Biochemist: The target is the outer membrane lipoprotein carrier protein LolA from Helicobacter: MKKLCMILLLFSAFSFGQNQQEVWRNVKSIEADFTQEIKGEKGAIPVVYKGKLYAADNKVKWLYVAPLAKEVYLEKTQAYIYEPELKQVTIGNLKENVDFIQILKRVQKIGKDSYKTQIGDIAYYVIIKDSKPYELKYTDSIDNVITIRFESVKMNAKIDGSVFIFQPPDDVEYIDAS

The starting minibinder is: MELRVFKEDSTFYVEVNGVRYKIDLEKYGLKTKEDAENFLKDIFRKDPLGVSAQAIFLLRNLIKYLEEQE

Structure prediction before any mutation:
Amino acid sequence: MKKLCMILLLFSAFSFGQNQQEVWRNVKSIEADFTQEIKGEKGAIPVVYKGKLYAADNKVKWLYVAPLAKEVYLEKTQAYIYEPELKQVTIGNLKENVDFIQILKRVQKIGKDSYKTQIGDIAYYVIIKDSKPYELKYTDSIDNVITIRFESVKMNAKIDGSVFIFQPPDDVEYIDAS
Amino acid sequence: MELRVFKEDSTFYVEVNGVRYKIDLEKYGLKTKEDAENFLKDIFRKDPLGVSAQAIFLLRNLIKYLEEQE
């Protein structure tokens, strides 16, 4: 009876949220497949992108594969968006030096699997299941509702650093919005 | 790859391989190249996650379109 009561108390202490924080605190890398649904005006057909996310070493890459290829590189406050099919590169500055992993550590619980964070004027809603990001939802600056679903999430696997190296061809057209 | 960039009324369109992307210019006060440049800069500053690539794509192409109108 004493041993069973002690076991039940220990399980109760671990079963509600503490495991989530402990696992999340130690995340150093995330690699995932994603879909990104961009929902605009009522009645319009959403655009759905598919791609891969890489986050490690304070660097982030969003690799969009379809329907239009895009490569988004983030490091510190620098952002590059490369669109190989259009031969275009856009350069911008982020207000904050915050990467994907750091933002996920800052979310606050608002429901069972639901979390929220505010960055400037934009609220990001995150669903976390099995200690992994499952969904990210927000409204962008042009009022599109963005829903990103993550699949095949790998945490703390080694990511080859070459993934984060941005080297476009010489014939791309640049816009610097930094 | 087929790229079409055009405006109908107050709506700006980018069409790539039959897929259309759009933004209402009047709604956001996007009249000049400078308006679009300032809006694009602000999109970057508000998106540390790097997930607003579609909005950036639209504004980047809008800047090019407006530049050609000058």

Structural biologist: Every structure and binding effect we discuss is computed rather than measured.

Biochemist: Do the swaps L40E, K46M and L49M make the starting design a weaker binder?

Structural biologist: Yes, much weaker in the prediction. Binder position 46 loses its salt bridge to the target's Asp121. At 49, methionine stays among hydrophobic target residues but gives up Phe100 and a backbone hydrogen bond to Trp62. Glu40 puts a charge against the target's nonpolar Ala177. Any of these could contribute, and the starting design remains our template.

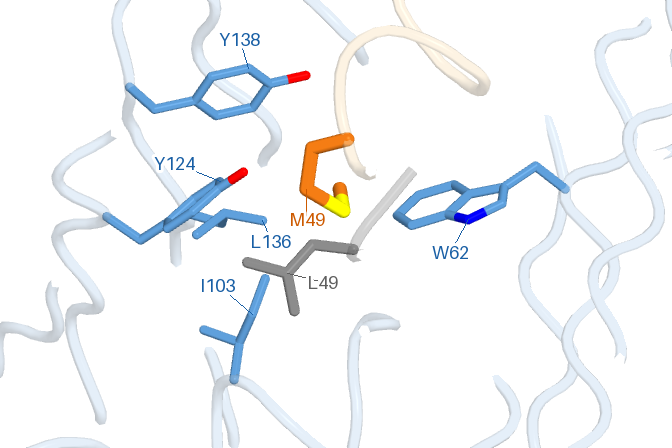
L49M is shown near target Trp62, Ile103 and Tyr124, with the old binder laid onto the new pose, the old side chain gray, the new one orange and target residues blue. Dashes in these pictures mark polar contacts in a single prediction; some don't hold up in repeat predictions, and the text doesn't count them.

Biochemist: With D47L and P48A, is binding tightened or loosened?

Structural biologist: Greatly tightened, by the look of the model. Both sit in the loop between the binder's helices. Asp47 only grazes the target, whereas leucine rests against its Leu94. Ala48 keeps proline's contact with target Ile119 and adds packing and a backbone hydrogen bond to Tyr124. Unlike proline, alanine has a backbone NH to offer, which may help, though neither swap appears alone. This becomes the template.

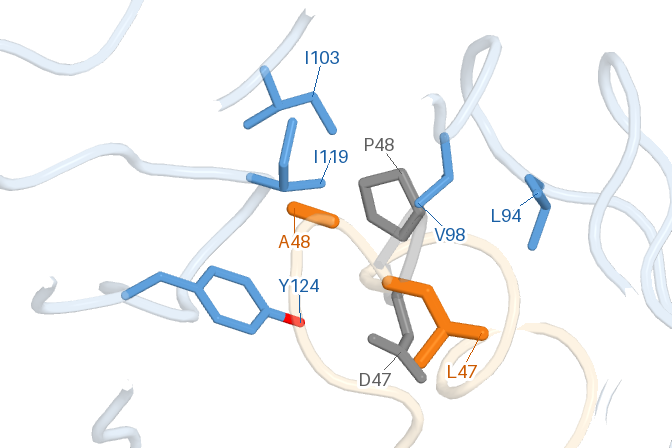
P48A and D47L are shown with target Leu94, Ile119 and Tyr124.

Biochemist: Does a design with K41L, F44Y and R60K bind less or more avidly than that template?

Structural biologist: Far less avidly, as predicted, and it has no reliable placement. In the template, the binder's Lys41 hardly meets the target, Arg60 hydrogen-bonds to target Thr90, and Phe44, in the first helix, lies against target Ala79, Ile81 and Gly92. An added hydroxyl might fit poorly there, but I cannot single out a swap.

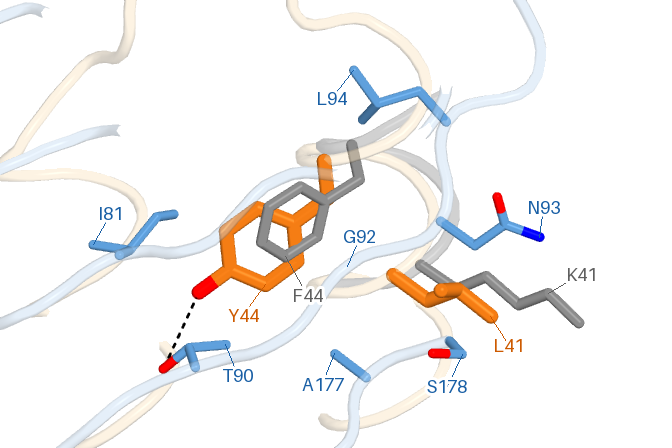
F44Y and K41L are shown with target Ile81, Gly92 and Ala177.

Biochemist: Do Y28R and F44L weaken the binder?

Structural biologist: Yes, the prediction is weaker. Arg28, in a binder loop, keeps tyrosine's contacts with target Ile142 and forms a salt bridge with Asp143. Leu44, however, retains only Gly92 from the broad target patch that phenylalanine covers. I suspect the smaller side chain leaves that patch underfilled.

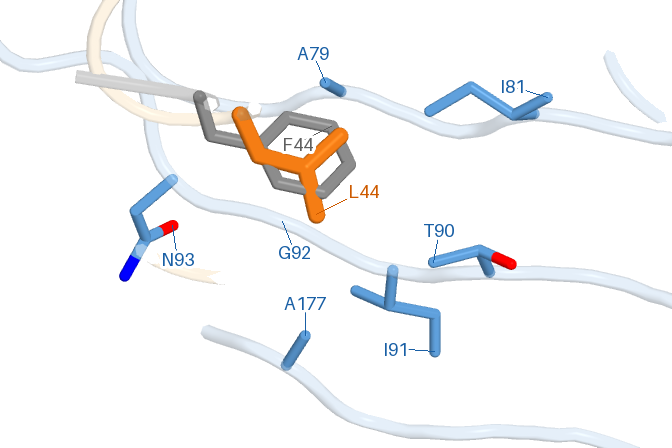
F44L is shown with target Ala79, Ile81, Thr90 and Gly92.

Biochemist: Do F44K and V51I tighten or loosen binding?

Structural biologist: They loosen it greatly, going by the prediction, which cannot settle on a bound arrangement. Lysine brings a charge to the largely nonpolar site of the binder's Phe44. Isoleucine enlarges Val51, a loop residue nestled against target Trp62, Tyr64 and Val72. The charge seems the likelier problem.

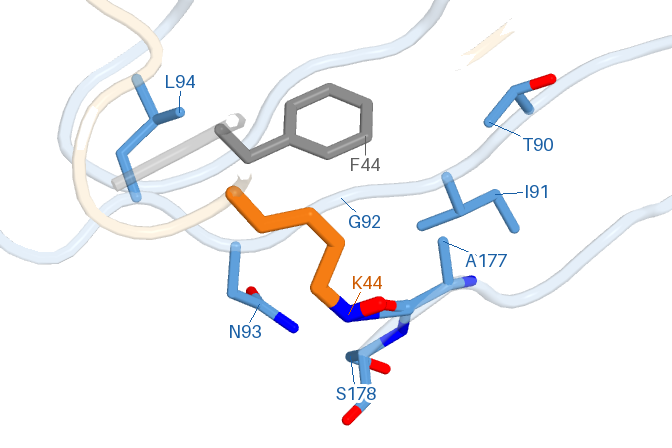
F44K is shown with target Thr90, Gly92 and Ala177.

Biochemist: Is binding less or more avid with L3Y, Y28D and F39Y?

Structural biologist: Much less avid in the model, and the binder shifts. Its residue 3 moves from target Leu86 to Leu68, and Tyr39, in the first helix, keeps Ile142 but loses Ser141. Asp28 holds none of tyrosine's contacts, perhaps because it is short and shares the charge of target Asp143.

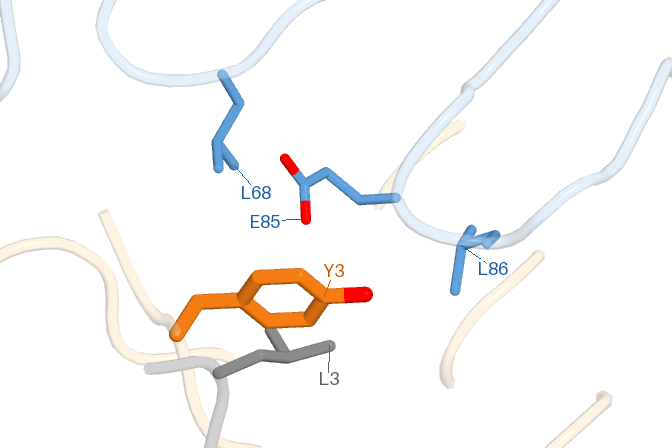
L3Y is shown near target Leu68, Glu85 and Leu86, with the old binder laid onto the new pose.

Biochemist: Do L40N and F57L give a weaker binder?

Structural biologist: Yes, far weaker by prediction. The binder's polar Asn40 only brushes target Ala177, where leucine sits snugly. In the second helix, Phe57 spans target Leu68, Glu83 and Leu86, while Leu57 reaches only Leu68. Both swaps reduce packing, which plausibly explains the loss.

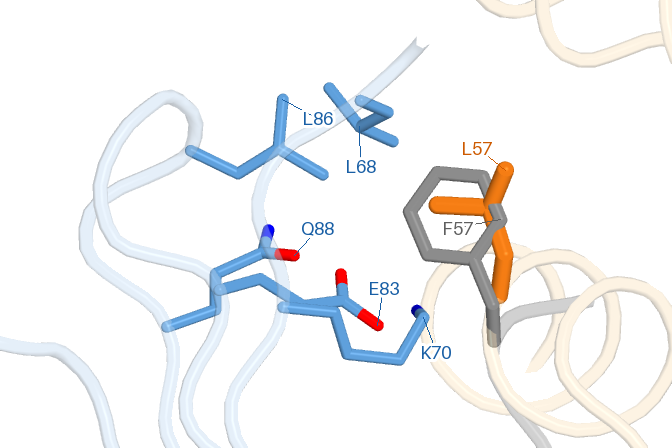
F57L is shown with target Leu68, Glu83 and Leu86.

Biochemist: With N17K, A53I and R60K, does binding tighten or loosen?

Structural biologist: It tightens, according to the model. Asn17, in a binder loop, scarcely reaches the target, but lysine forms a salt bridge with its Glu85 and a hydrogen bond to the Pro67 backbone. In the second helix, Ala53 contacts target Tyr64, and isoleucine extends to Ile38, Tyr49 and Lys70 as well. Lys60 trades arginine's hydrogen bonds for one to target Gln88 and a salt bridge with Glu83. Better filling and charge pairing may both help. All three swaps enter the template.

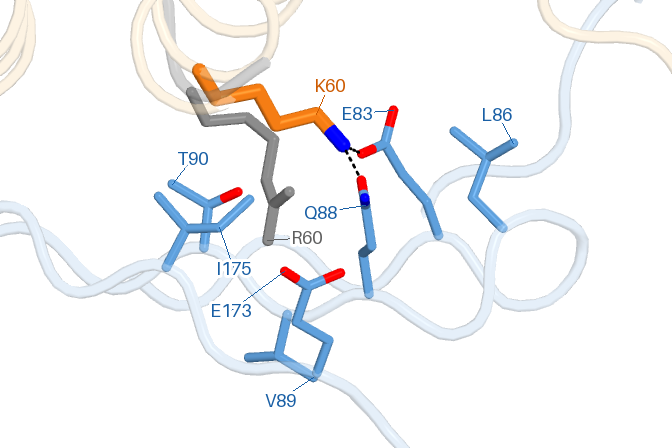
R60K is shown with target Glu83, Gln88, Thr90 and Ile175.

Biochemist: Does adding Y28F and V51I make binding less or more avid?

Structural biologist: About equally avid, as computed, so the template stays. The binder's Phe28 loses tyrosine's hydrogen bonds yet lies against target Ile142 and Asp143, suggesting that the ring matters more than the hydroxyl. Ile51 keeps target Val72 and adds Trp62. Its tolerance here points toward F44K in the earlier pairing, although the template differs.

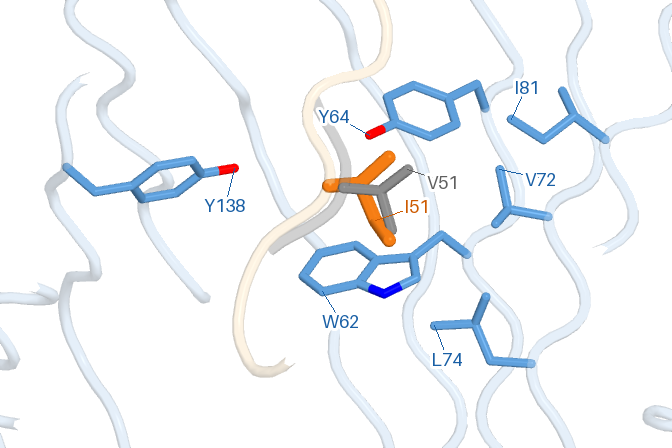
V51I is shown with target Trp62, Val72 and Tyr138.

Biochemist: Is the binder weaker with L40Y and F57K?

Structural biologist: Yes, it is predicted to be much weaker, with no trustworthy docked position. Tyrosine adds bulk where the binder's Leu40 meets target Ala177, and lysine replaces the ring lying across target Leu68 and Leu86. Crowding or lost hydrophobic packing could be responsible.

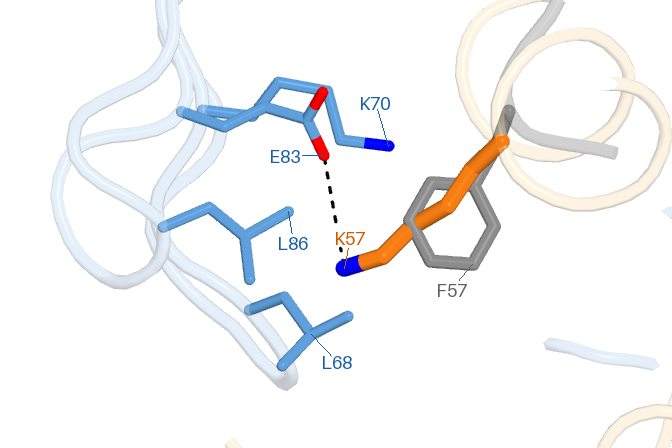
F57K is shown with target Leu68, Glu83 and Leu86.

Biochemist: Are we tightening or loosening binding with K17N, K22N and L49W?

Structural biologist: Loosening it sharply, in the prediction. The asparagines give up the binder's salt bridges from Lys17 to target Glu85 and from Lys22, on a strand, to target Glu41. Trp49 still lies among target Phe100, Ile103 and Tyr124, but loses Leu104 and Thr117. Its large ring may fit less well, though the lost charge pairs could matter as much.

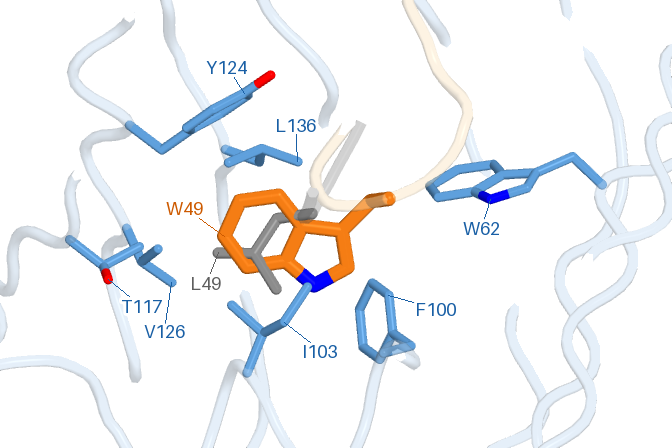
L49W is shown with target Trp62, Phe100, Ile103 and Tyr124.

Biochemist: Does the design with L49P, V51A and I53A bind less or more avidly?

Structural biologist: Far less avidly, the model says. Every swap shrinks a hydrophobic binder side chain. Pro49 loses target Leu104, Tyr124 and Leu136, Ala51 loses Val72, and Ala53 keeps only Lys70. Together they probably leave too much of the target's nonpolar surface uncovered.

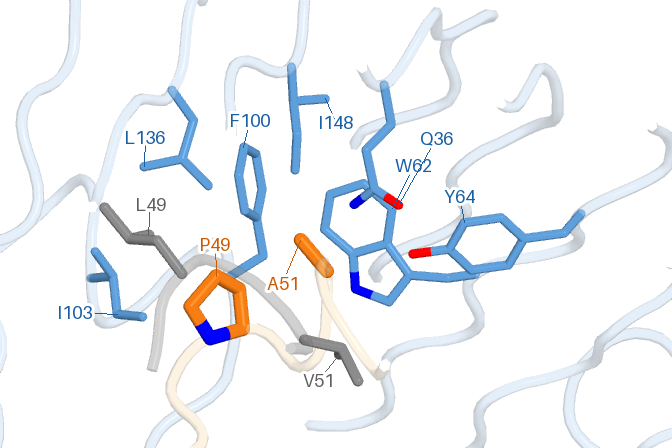
L49P and V51A are shown with target Trp62, Phe100 and Ile103.

Biochemist: Would Y28L and G50E weaken binding?

Structural biologist: Yes, greatly, by prediction, and the binder's position becomes uncertain. Leu28 removes the ring that meets target Ile142. The binder's Gly50 lies in the loop between the helices, just brushing target Trp62, Tyr124, Leu136 and Tyr138. Glutamate there would plausibly force both bulk and charge into hydrophobic surroundings.

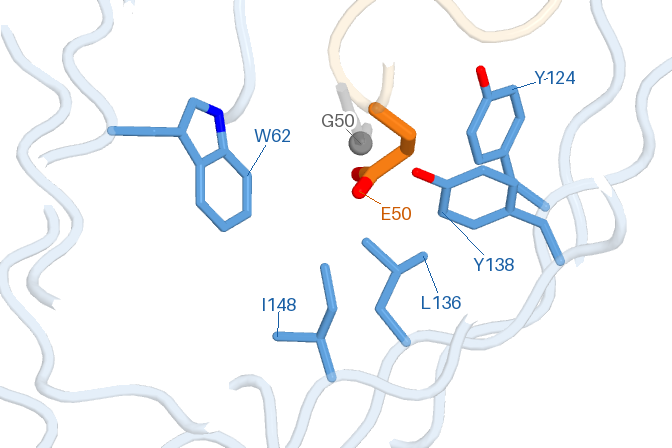
G50E is shown near target Trp62, Tyr124, Leu136 and Tyr138, with the variant laid onto the earlier design's pose.

Biochemist: With L47E and A48N, is binding tighter or looser?

Structural biologist: Seemingly neither, in the model. The binder's Glu47 leaves target Leu94 and hydrogen-bonds to Ser141. Asn48 exchanges the hydrogen bond to target Tyr124 for one to the Glu96 backbone, and binder Lys46 loses its salt bridge. New contacts may offset the old, and the template is unchanged.

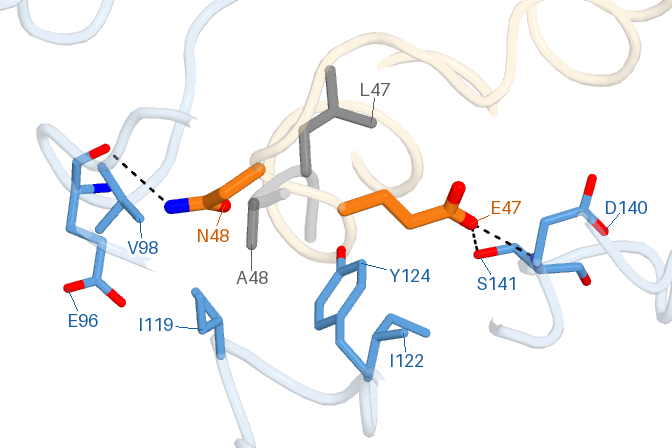
L47E and A48N are shown with target Glu96, Tyr124 and Ser141.

Biochemist: Do Y28K and I53L make binding less or more avid?

Structural biologist: Less avid, as predicted. The binder's Lys28 pairs with target Asp143 but no longer lies against Ile142. Leu53 gains target Ile81 while losing Ile38 and Tyr49. The missing ring or the altered branching could each cost packing, and the salt bridge apparently does not make up for it.

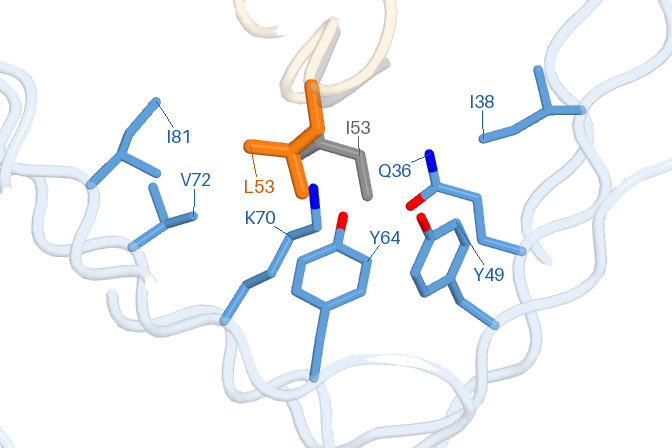
I53L is shown with target Ile38, Tyr49, Tyr64 and Ile81.

Biochemist: Do R45E and L47E leave us with a weaker binder?

Structural biologist: Not weaker, just about equivalent in the prediction. At the end of the binder's first helix, residue 45 rests against target Lys95 with either charge. Glu47 makes only glancing contacts, and binder Lys46 again loses its salt bridge to target Asp121. So leucine at 47 and that bridge both look dispensable. We keep the template.

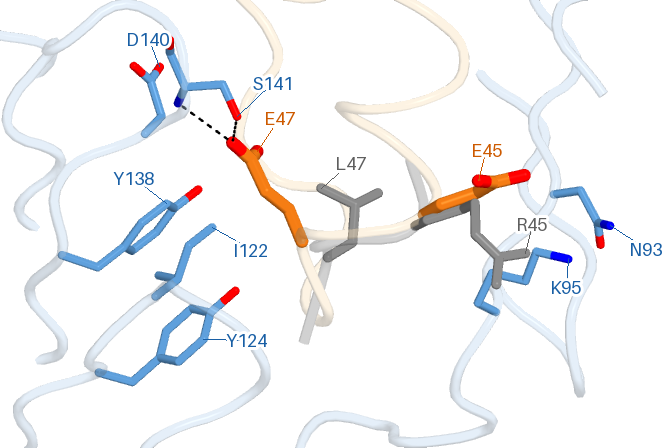
L47E and R45E are shown with target Lys95, Ile122 and Tyr124.

Biochemist: With K27Q and K41Q, is binding tightened or loosened?

Structural biologist: Neither, as far as the model shows. Gln27, in a binder loop, loses the salt bridge to target Asp143. Gln41, in the first helix, exchanges contact with target Ala177 for a hydrogen bond to the Ser178 backbone. These changes may be minor or may cancel, and neither is carried forward.

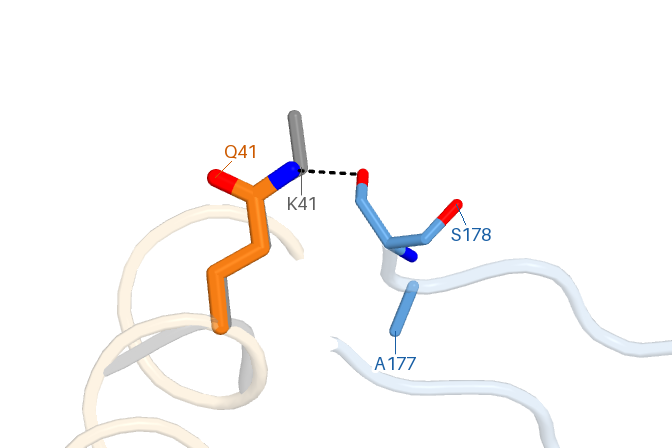
K41Q is shown with target Ala177 and Ser178.

Biochemist: Which design is best overall?

Structural biologist: The one carrying N17K, D47L, P48A, A53I and R60K, predicted to bind far better than the start, with a confidently modelled interface: MELRVFKEDSTFYVEVKGVRYKIDLEKYGLKTKEDAENFLKDIFRKLALGVSIQAIFLLKNLIKYLEEQE

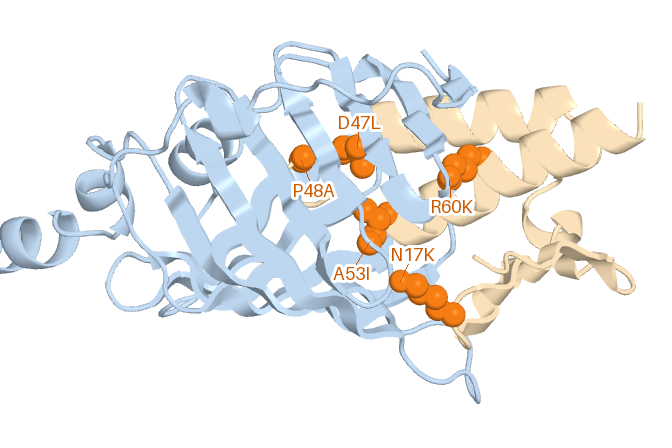
The final complex is shown with the target pale blue, the binder pale orange and side chains that differ from the start as orange spheres.

Biochemist: What does this target want from a binder?

Structural biologist: The predictions favor well-fitted hydrophobic side chains, though the swaps come in groups, so individual roles are inferred. On the binder, that means Phe44 against target Ile81 and Gly92, Leu49 among Phe100, Ile103 and Leu104, Ile53 against Ile38 and Tyr49, and Phe57 across Leu68 and Leu86. They also favor leucine at 40, valine or isoleucine at 51, and an aromatic ring at 28 beside target Ile142.

Around that core, they favor lysines at binder positions 17, 22 and 60, facing target Glu85, Glu41 and Glu83. Binder positions 27, 41, 45 and 47 look tolerant, and 48 accepts alanine or asparagine. What to avoid, on these predictions, is shrinking the hydrophobic anchors, enlarging Leu40, Phe44 or Leu49, replacing the ring at 28, or putting charge at 40, 44, 50 or 57.